Engineer: How does a nanobody grip a mostly greasy patch of helices and loop that also carries charged side chains? The target is a DUF2249 domain-containing protein from Oceanospirillales.

Target sequence: MAAIELDLSELEPPQPWEQVVEQLPRLNQGDWLQLWHHRDPIPLWGLLDRLQLQYRCLARETLSPALAATLGNPPSRARYWVLVWNPADPVVAEQCLALLSR

Starting nanobody: QVQLQESGGGLVQAGDSLRLSCTTSGSPIFLYSMGWFRQAPGEEREFGASIDTDGNTDYADSVKGRFTISRDNAKNTVYLQMNSLKAEDTAVYYCAAIIPGYSLRSGEVHYWGQGTQVTVSS

Folding the sequences together gives this model.
């Protein structure tokens, strides 16, 4: 059970999509996804909804001080942070909701 | 990465039908909008047909009513049923894929197949 961390902030389509899709099987194996992006990754939301995954997308400037301290230094071009998890895994879901509550 | 492989091309006579297939590997096709382009000798590659992740279809005017695109996500395959073929349909046919939020009709393509030749003789 681990965070999958992706920095997509320097990539252009379809590369951010490819990296996310590559990691999606691990979300059925007790892992969850955290990513940094330079844009709102709107194409992802339809995919994640179809796969019955949950997610939150936060603009970098809206991160609480406690969450920001937990995440460390964001990449210089990152404007968004995204958390993706499988809600059917109650242990992972509890971890992700606790992270978001900071 | 998705890889695309076309099949089903060949030599047919005007008025015949032919069905092209495109099989994907590396990623499931339900992740992508899929389509077919074609390129006649000495011409630029042109849009033929597309089918998005929700199953909505789009056709170039030159093939509308004669060609039907469909997808079978379980088999990772997209099809182009070509009816009432004409000599001007002679071309290399390319399978294409693009991520959601982009349009194949605009000519933007993220992944190409290798192509399959269709030749229509009179």
């Amino acid at each position: 059970m681990a965070a999958i961390e992706l920095d997509l902030s320097e990539l252009e389509p379809p590369q951010p999509w490819e990296q996310v899709v590559e990691q999606l099987p691990r979300l059925n194996q007790g892992d969850w996804l955290q990513l940094w992006h330079h844009r709102d990754p709107i194409p992802l939301w339809g995919l994640l909804d179809r796969l019955q995954l949950q997610y939150r997308c936060l603009a970098r400037e809206t991160l609480s001080p406690a969450l920001a301290a937990t995440l460390g230094n964001p990449p210089s071009r990152a404007r968004y942070w995204v958390l993706v998890w499988n809600p059917a895994d109650p242990v992972v879901a509890e971890q992700c909701l606790a992270l978001l509550s900071r | 990465q998705v890889q695309l492989q076309e099949s089903g091309g060949g030599l047919v006579q005007a008025g015949d039908s032919l069905r092209l297939s495109c099989t994907t590997s590396g990623s499931p096709i339900f992740l992508y909008s899929m389509g077919w382009f074609r390129q006649a000798p000495g011409e630029e590659r042109e849009f033929g047909a597309s089918i998005d992740t929700d199953g909505n279809t789009d056709y170039a005017d030159s093939v509308k009513g004669r060609f039907t695109i469909s997808r079978d996500n379980a088999k990772n395959t997209v099809y182009l049923q070509m009816n009432s073929l004409k000599a001007e349909d002679t071309a290399v046919y390319y399978c294409a894929a693009i991520i959601p939020g982009y349009s194949l009709r605009s000519g933007e393509v993220h992944y190409w197949g290798q192509g399959t030749q269709v030749t229509v003789s009179s």

Analyst: It has to cover nonpolar surface while leaving the charges either solvated or paired. At the start, CDR1 and CDR3 meet around the target's Trp17, with the target's Glu18 and Arg50 offering hydrogen bonds. Numbering is sequential along each chain, rather than an antibody scheme. All structures and binding effects here are computed, with no experimental test.

Engineer: What happens with Y32H, in CDR1?

Analyst: It ranks lower, so the starting design remains the incumbent. The binder's Tyr32 lies against the target's Trp17, whereas the histidine variant cannot be placed reliably. A smaller, more polar ring may cover the indole less well.

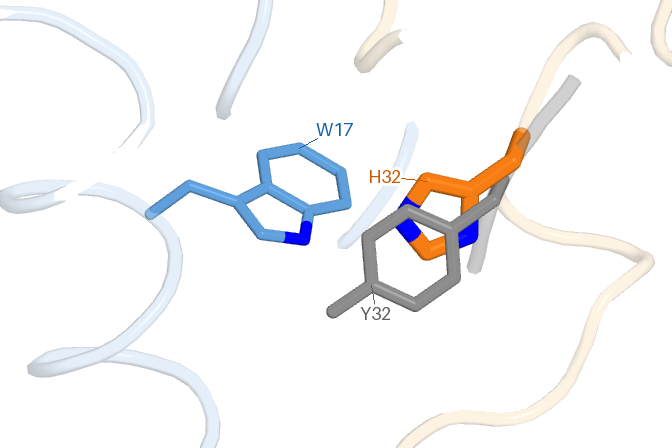
Y32H beside the target's Trp17, with the old side chain gray, the new one orange and target residues blue. Dashes in these pictures mark polar contacts in a single prediction; the discussion ignores those that don't recur across predictions.

Engineer: And P100K+Y111F, in CDR3?

Analyst: The calculation strongly disfavors the pair. In the incumbent, Pro100 rests on the target's Trp17, while Tyr111 touches the target's Pro14 and Glu18 and hydrogen-bonds to the latter. Lysine brings charge to a nonpolar contact, and phenylalanine lacks the hydroxyl. Either could hurt, but the variant has no dependable pose to inspect.

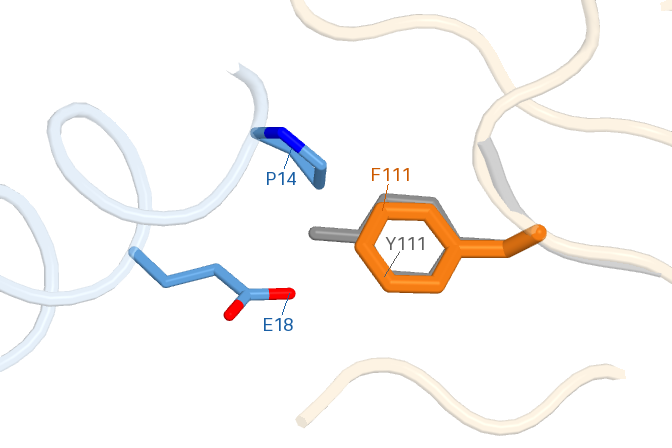
Y111F laid onto the incumbent's pose, near the target's Pro14 and Glu18.

Engineer: What about P28F+N56D?

Analyst: The ranking is essentially unchanged, and the incumbent stays. Neither position, in CDR1 and CDR2 respectively, makes steady contact with the target before or after the edits.

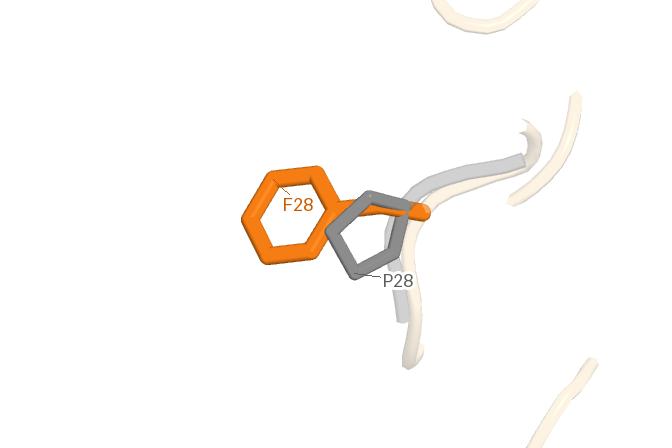
P28F, with no target residue close enough to draw.

Engineer: How does P28F+L31I+Y102F fare?

Analyst: It ranks far higher and becomes the incumbent. The binder's Phe28 now settles against the target's Val21, Leu24, Leu47 and Leu51, an aliphatic patch well suited to a large nonpolar ring. Ile31 keeps leucine's contacts with the target's Trp17 and Leu47 but trades Val21 for Arg50. Phe102 meets the target's Pro13, as tyrosine does.

Nearby, the binder's Phe30 shifts from the target's Leu51 to Leu47 and Arg50, and the binder's Thr53 swaps its backbone hydrogen bond to Arg50 for another hydrogen bond to that residue. Since Phe28 finds no partner in the previous variant, its fit seems to depend on the accompanying edits, and no single edit can take the credit.

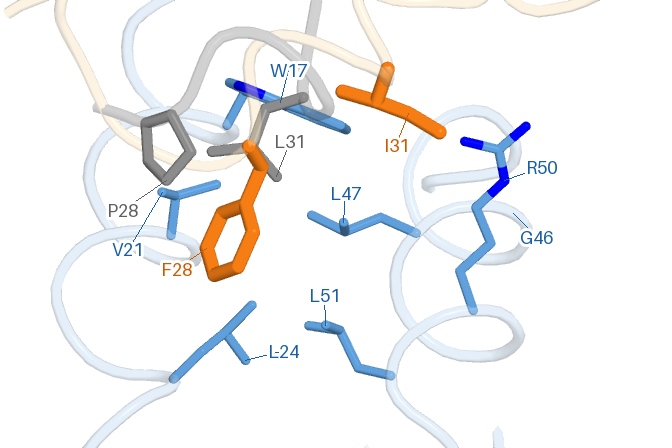
L31I and P28F among the target's Trp17, Val21, Leu24, Leu47, Arg50 and Leu51.

Engineer: From there, what does F28Y+Y32P+P100A do?

Analyst: It falls far below the incumbent, with no trustworthy pose. The binder's Tyr32 now both touches and hydrogen-bonds to the target's Trp17, and Pro100 contacts the target's Trp17 and Pro43. Proline at 32 removes the aromatic ring and hydroxyl, alanine at 100 may loosen the loop, and tyrosine at 28 brings a polar group to the aliphatic patch. This variant cannot separate those effects.

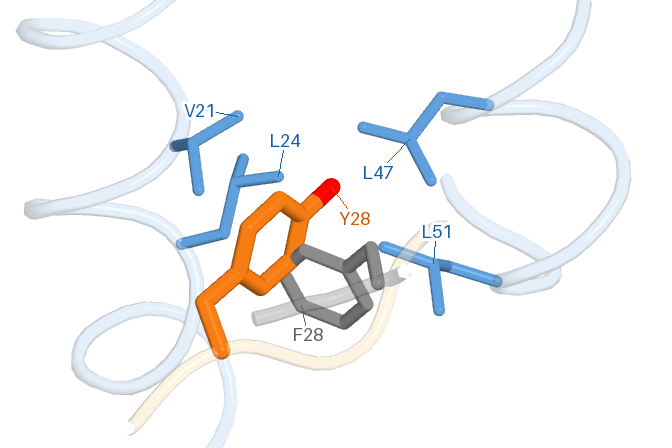
F28Y laid onto the incumbent's pose, by the target's Val21, Leu24, Leu47 and Leu51.

Engineer: And T53S, in CDR2?

Analyst: The calculation favors it, and it is carried forward. The binder's Thr53 hydrogen-bonds to the target's Arg50, while Ser53 has no steady contact. The contacts do not explain the gain, though that bond is evidently dispensable in the model.

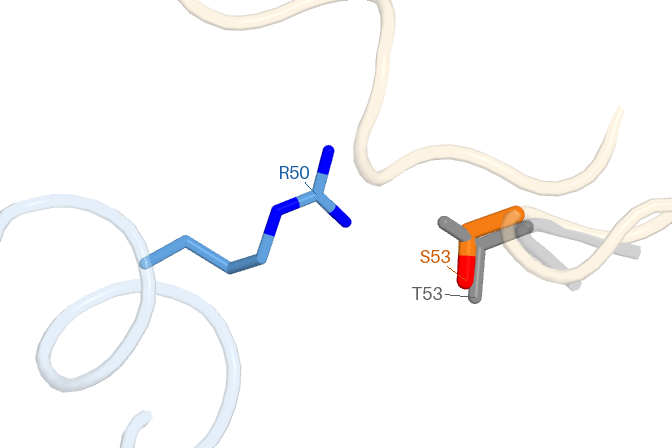
T53S near the target's Arg50.

Engineer: Where does F30L+I99Y+Y111F land?

Analyst: Much lower than the incumbent, and its placement is uncertain. The binder's Phe30 normally lies against the target's Leu47 and Arg50, and Ile99 against Pro14 and Trp17. Leucine offers less surface, tyrosine may crowd the space beside the indole, and Phe111 again gives up the hydrogen bond to the target's Glu18. Any of these might contribute.

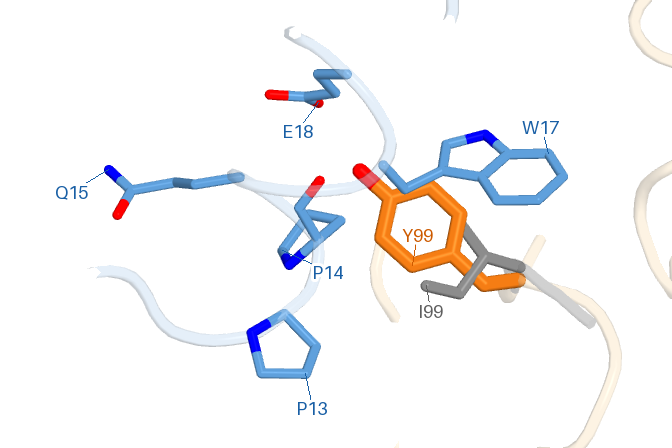
I99Y laid onto the incumbent's pose, near the target's Pro13, Pro14, Trp17 and Glu18.

Engineer: What comes of S27T+G101V?

Analyst: This pair ranks higher and becomes the incumbent. Position 27 only grazes the target's Val21, as either serine or threonine. In CDR3, Gly101 hardly reaches the target's Pro43, but Val101 sits against both Ile42 and Pro43, and the binder's Ile99 gains contact with Pro43 too. Covering that nonpolar surface is a plausible cause, although the valine edit is not isolated.

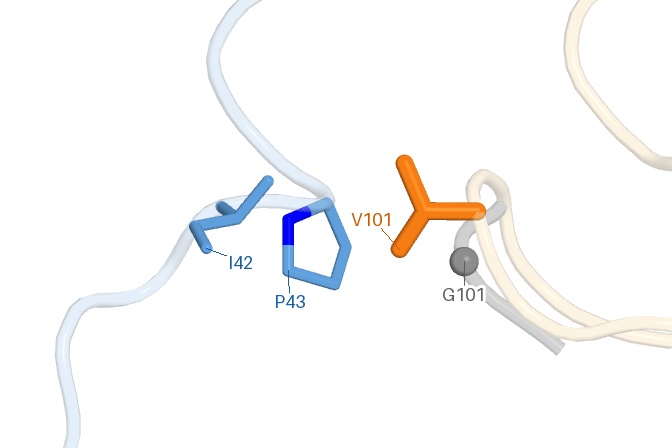
G101V beside the target's Ile42 and Pro43.

Engineer: And P100F, next door?

Analyst: It is heavily disfavored. The binder's Pro100 sits against the target's Trp17, and with phenylalanine the model settles on no reliable arrangement. This single edit shows that a larger hydrophobic group is not automatically useful. Proline's compact ring and constrained backbone probably suit this spot, which also fits the poor results of the variants containing lysine or alanine here.

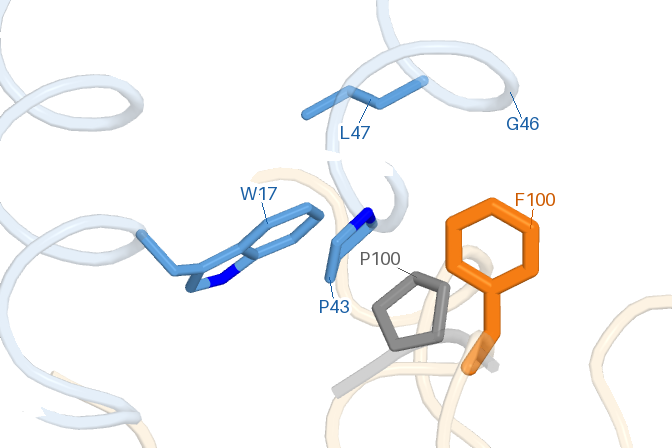
P100F laid onto the incumbent's pose, near the target's Trp17, Pro43, Gly46 and Leu47.

Engineer: What does T27E do?

Analyst: It ranks about level, so Thr27 stays. Glutamate skims the target's Val21 just as threonine does, and its charge can presumably remain in water at this edge. The binder's Val101 loses contact with the target's Ile42 without an evident cost, which cautions against leaning on that particular contact.

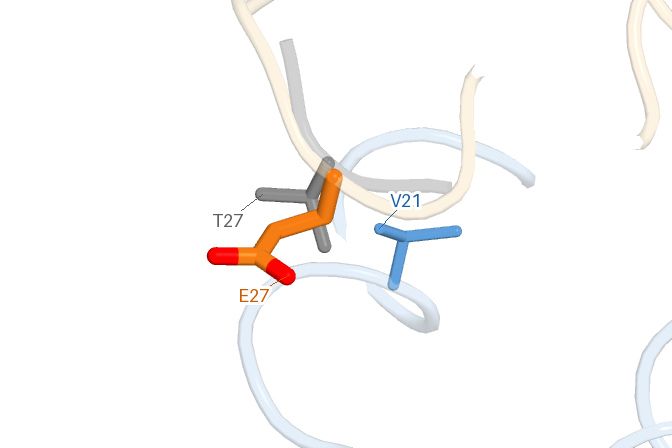
T27E near the target's Val21.

Engineer: How about Y32D+I99V?

Analyst: The variant ranks far lower and has no convincing pose. Both edited residues border the target's Trp17 in the incumbent, where Tyr32 supplies a ring and a hydrogen bond and Ile99 also reaches the target's Pro43. Aspartate substitutes a short, charged group and valine trims a carbon, so together they probably leave the indole poorly covered.

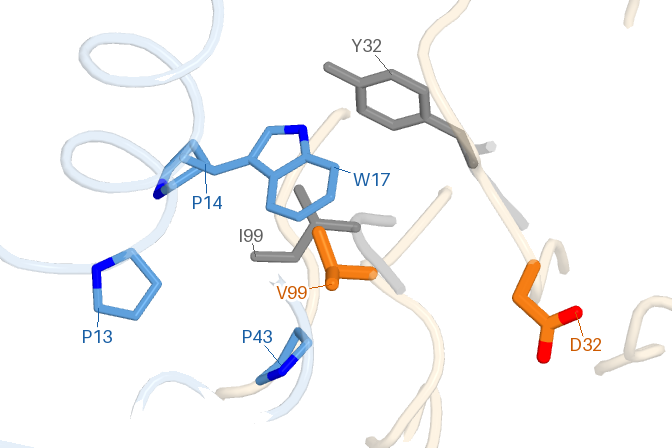
I99V and Y32D around the target's Pro13, Pro14, Trp17 and Pro43.

Engineer: And T27L+H110L+Y111M?

Analyst: The calculation puts it far behind the incumbent and cannot dock it with confidence. Thr27 is peripheral, but the binder's His110 and Tyr111 both lie against the target's Pro14, with Tyr111 bonding to Glu18. Flat rings often sit well on proline. Leucine and methionine remove those rings, and methionine cannot replace the hydroxyl, though the individual costs are unknown.

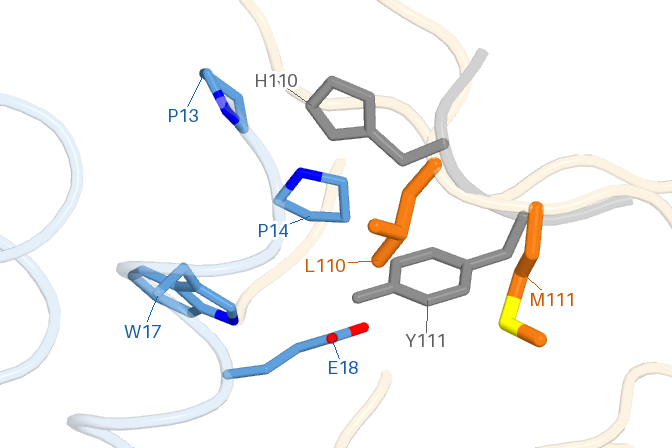
H110L and Y111M laid onto the incumbent's pose, near the target's Pro13, Pro14, Trp17 and Glu18.

Engineer: What is the result for T27V+Y32D?

Analyst: It is strongly disfavored, with no dependable binding geometry. Valine is close in shape to the binder's Thr27, which only brushes the target's Val21. Aspartate at 32 is the likelier culprit, since it removes tyrosine's ring and alters its hydrogen bonding beside the target's Trp17. Every variant replacing Tyr32 so far ranks lower, including histidine alone.

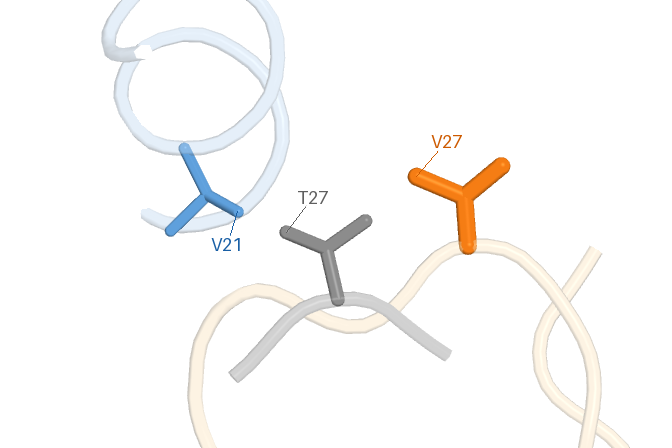
T27V laid onto the incumbent's pose, by the target's Val21.

Engineer: What about F28Y by itself?

Analyst: There is no appreciable change in rank, and Phe28 is retained. The binder's Tyr28 covers the same target residues, Val21, Leu24, Leu47 and Leu51, so the ring appears to do the work and the hydroxyl is tolerated. This suggests that the earlier drop with F28Y+Y32P+P100A comes mainly from the edits at 32 and 100.

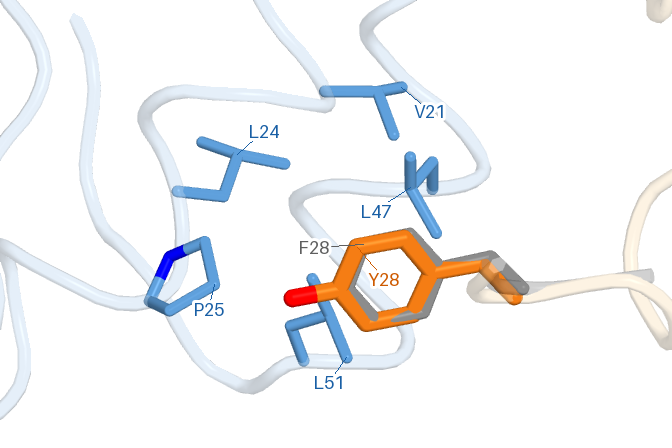
F28Y against the target's Val21, Leu24, Pro25, Leu47 and Leu51.

Engineer: How does F28V+I31F+F102H compare?

Analyst: It ranks much lower, and no pose is reliable. Valine is probably too short to span the patch that the binder's Phe28 covers. Phenylalanine may be too bulky where Ile31 meets the target's Trp17 and Leu47, and histidine puts a more polar ring where Phe102 meets the target's Pro13. These remain possibilities, as the edits come together.

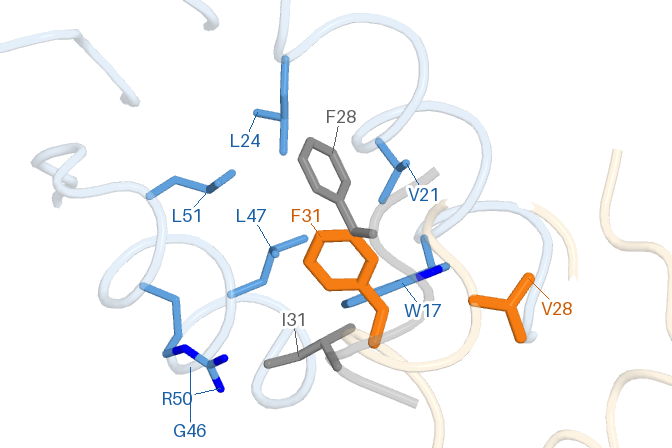
I31F and F28V laid onto the incumbent's pose, among the target's Trp17, Val21, Leu24, Leu47, Arg50 and Leu51.

Engineer: And F28L+Y111R?

Analyst: This is also disfavored by a wide margin, with its placement unresolved. Leucine keeps the binder's position 28 nonpolar but lacks the broad ring facing the target's aliphatic patch. Arginine could in principle pair with the target's Glu18, yet it may not reproduce Tyr111's fit against Pro14. Either edit could be responsible.

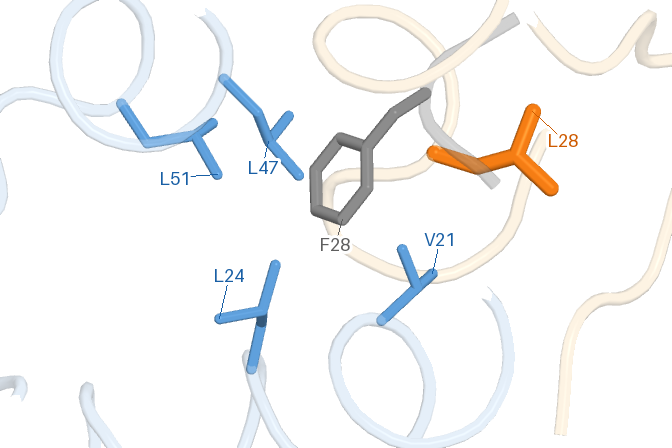
F28L by the target's Val21, Leu24, Leu47 and Leu51.

Engineer: Which design comes out best overall?

Analyst: The one carrying S27T+P28F+L31I+T53S+G101V+Y102F. It ranks far higher than the start, and its interface is predicted with confidence.

Final sequence: QVQLQESGGGLVQAGDSLRLSCTTSGTFIFIYSMGWFRQAPGEEREFGASIDSDGNTDYADSVKGRFTISRDNAKNTVYLQMNSLKAEDTAVYYCAAIIPVFSLRSGEVHYWGQGTQVTVSS

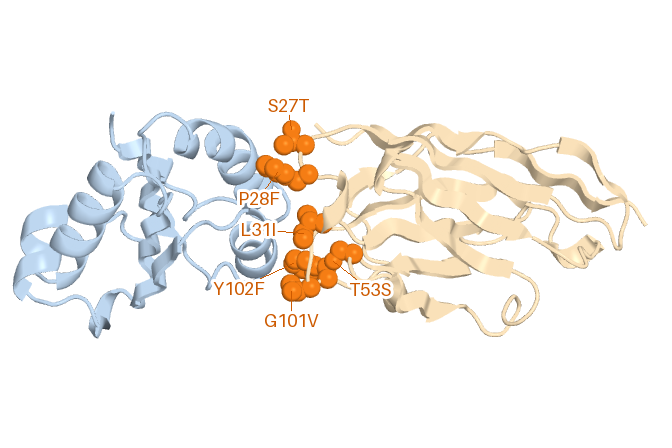
The final complex, with the target pale blue, the binder pale orange and side chains that differ from the start as orange spheres.

Engineer: So what does this target want from a binder?

Analyst: The predictions favor close-fitting, mostly nonpolar coverage from CDR1 and CDR3. An aromatic ring at binder position 28, phenylalanine or tyrosine, spans the target's Val21, Leu24, Leu47 and Leu51, with the binder's Phe30 alongside on Leu47 and Arg50. The binder's Ile31, Tyr32, Ile99 and Pro100 surround the target's Trp17, and single edits give the clearest support for keeping Tyr32 and Pro100.

Further along, the favored design sets a small branched side chain, Val101, on the target's Ile42 and Pro43, and rings at 102, 110 and 111 on the target's Pro13 and Pro14. The binder's Tyr111 also hydrogen-bonds to the target's Glu18, and every variant replacing it ranks far lower, though always with other edits present. Binder position 27 tolerates a charge, and serine is preferred to threonine at 53 despite losing the bond to the target's Arg50.

The calculations argue against extra bulk at binder position 100 and, less directly, against charges beside the target's Trp17 or exchanging the interface's aromatic rings for aliphatic side chains.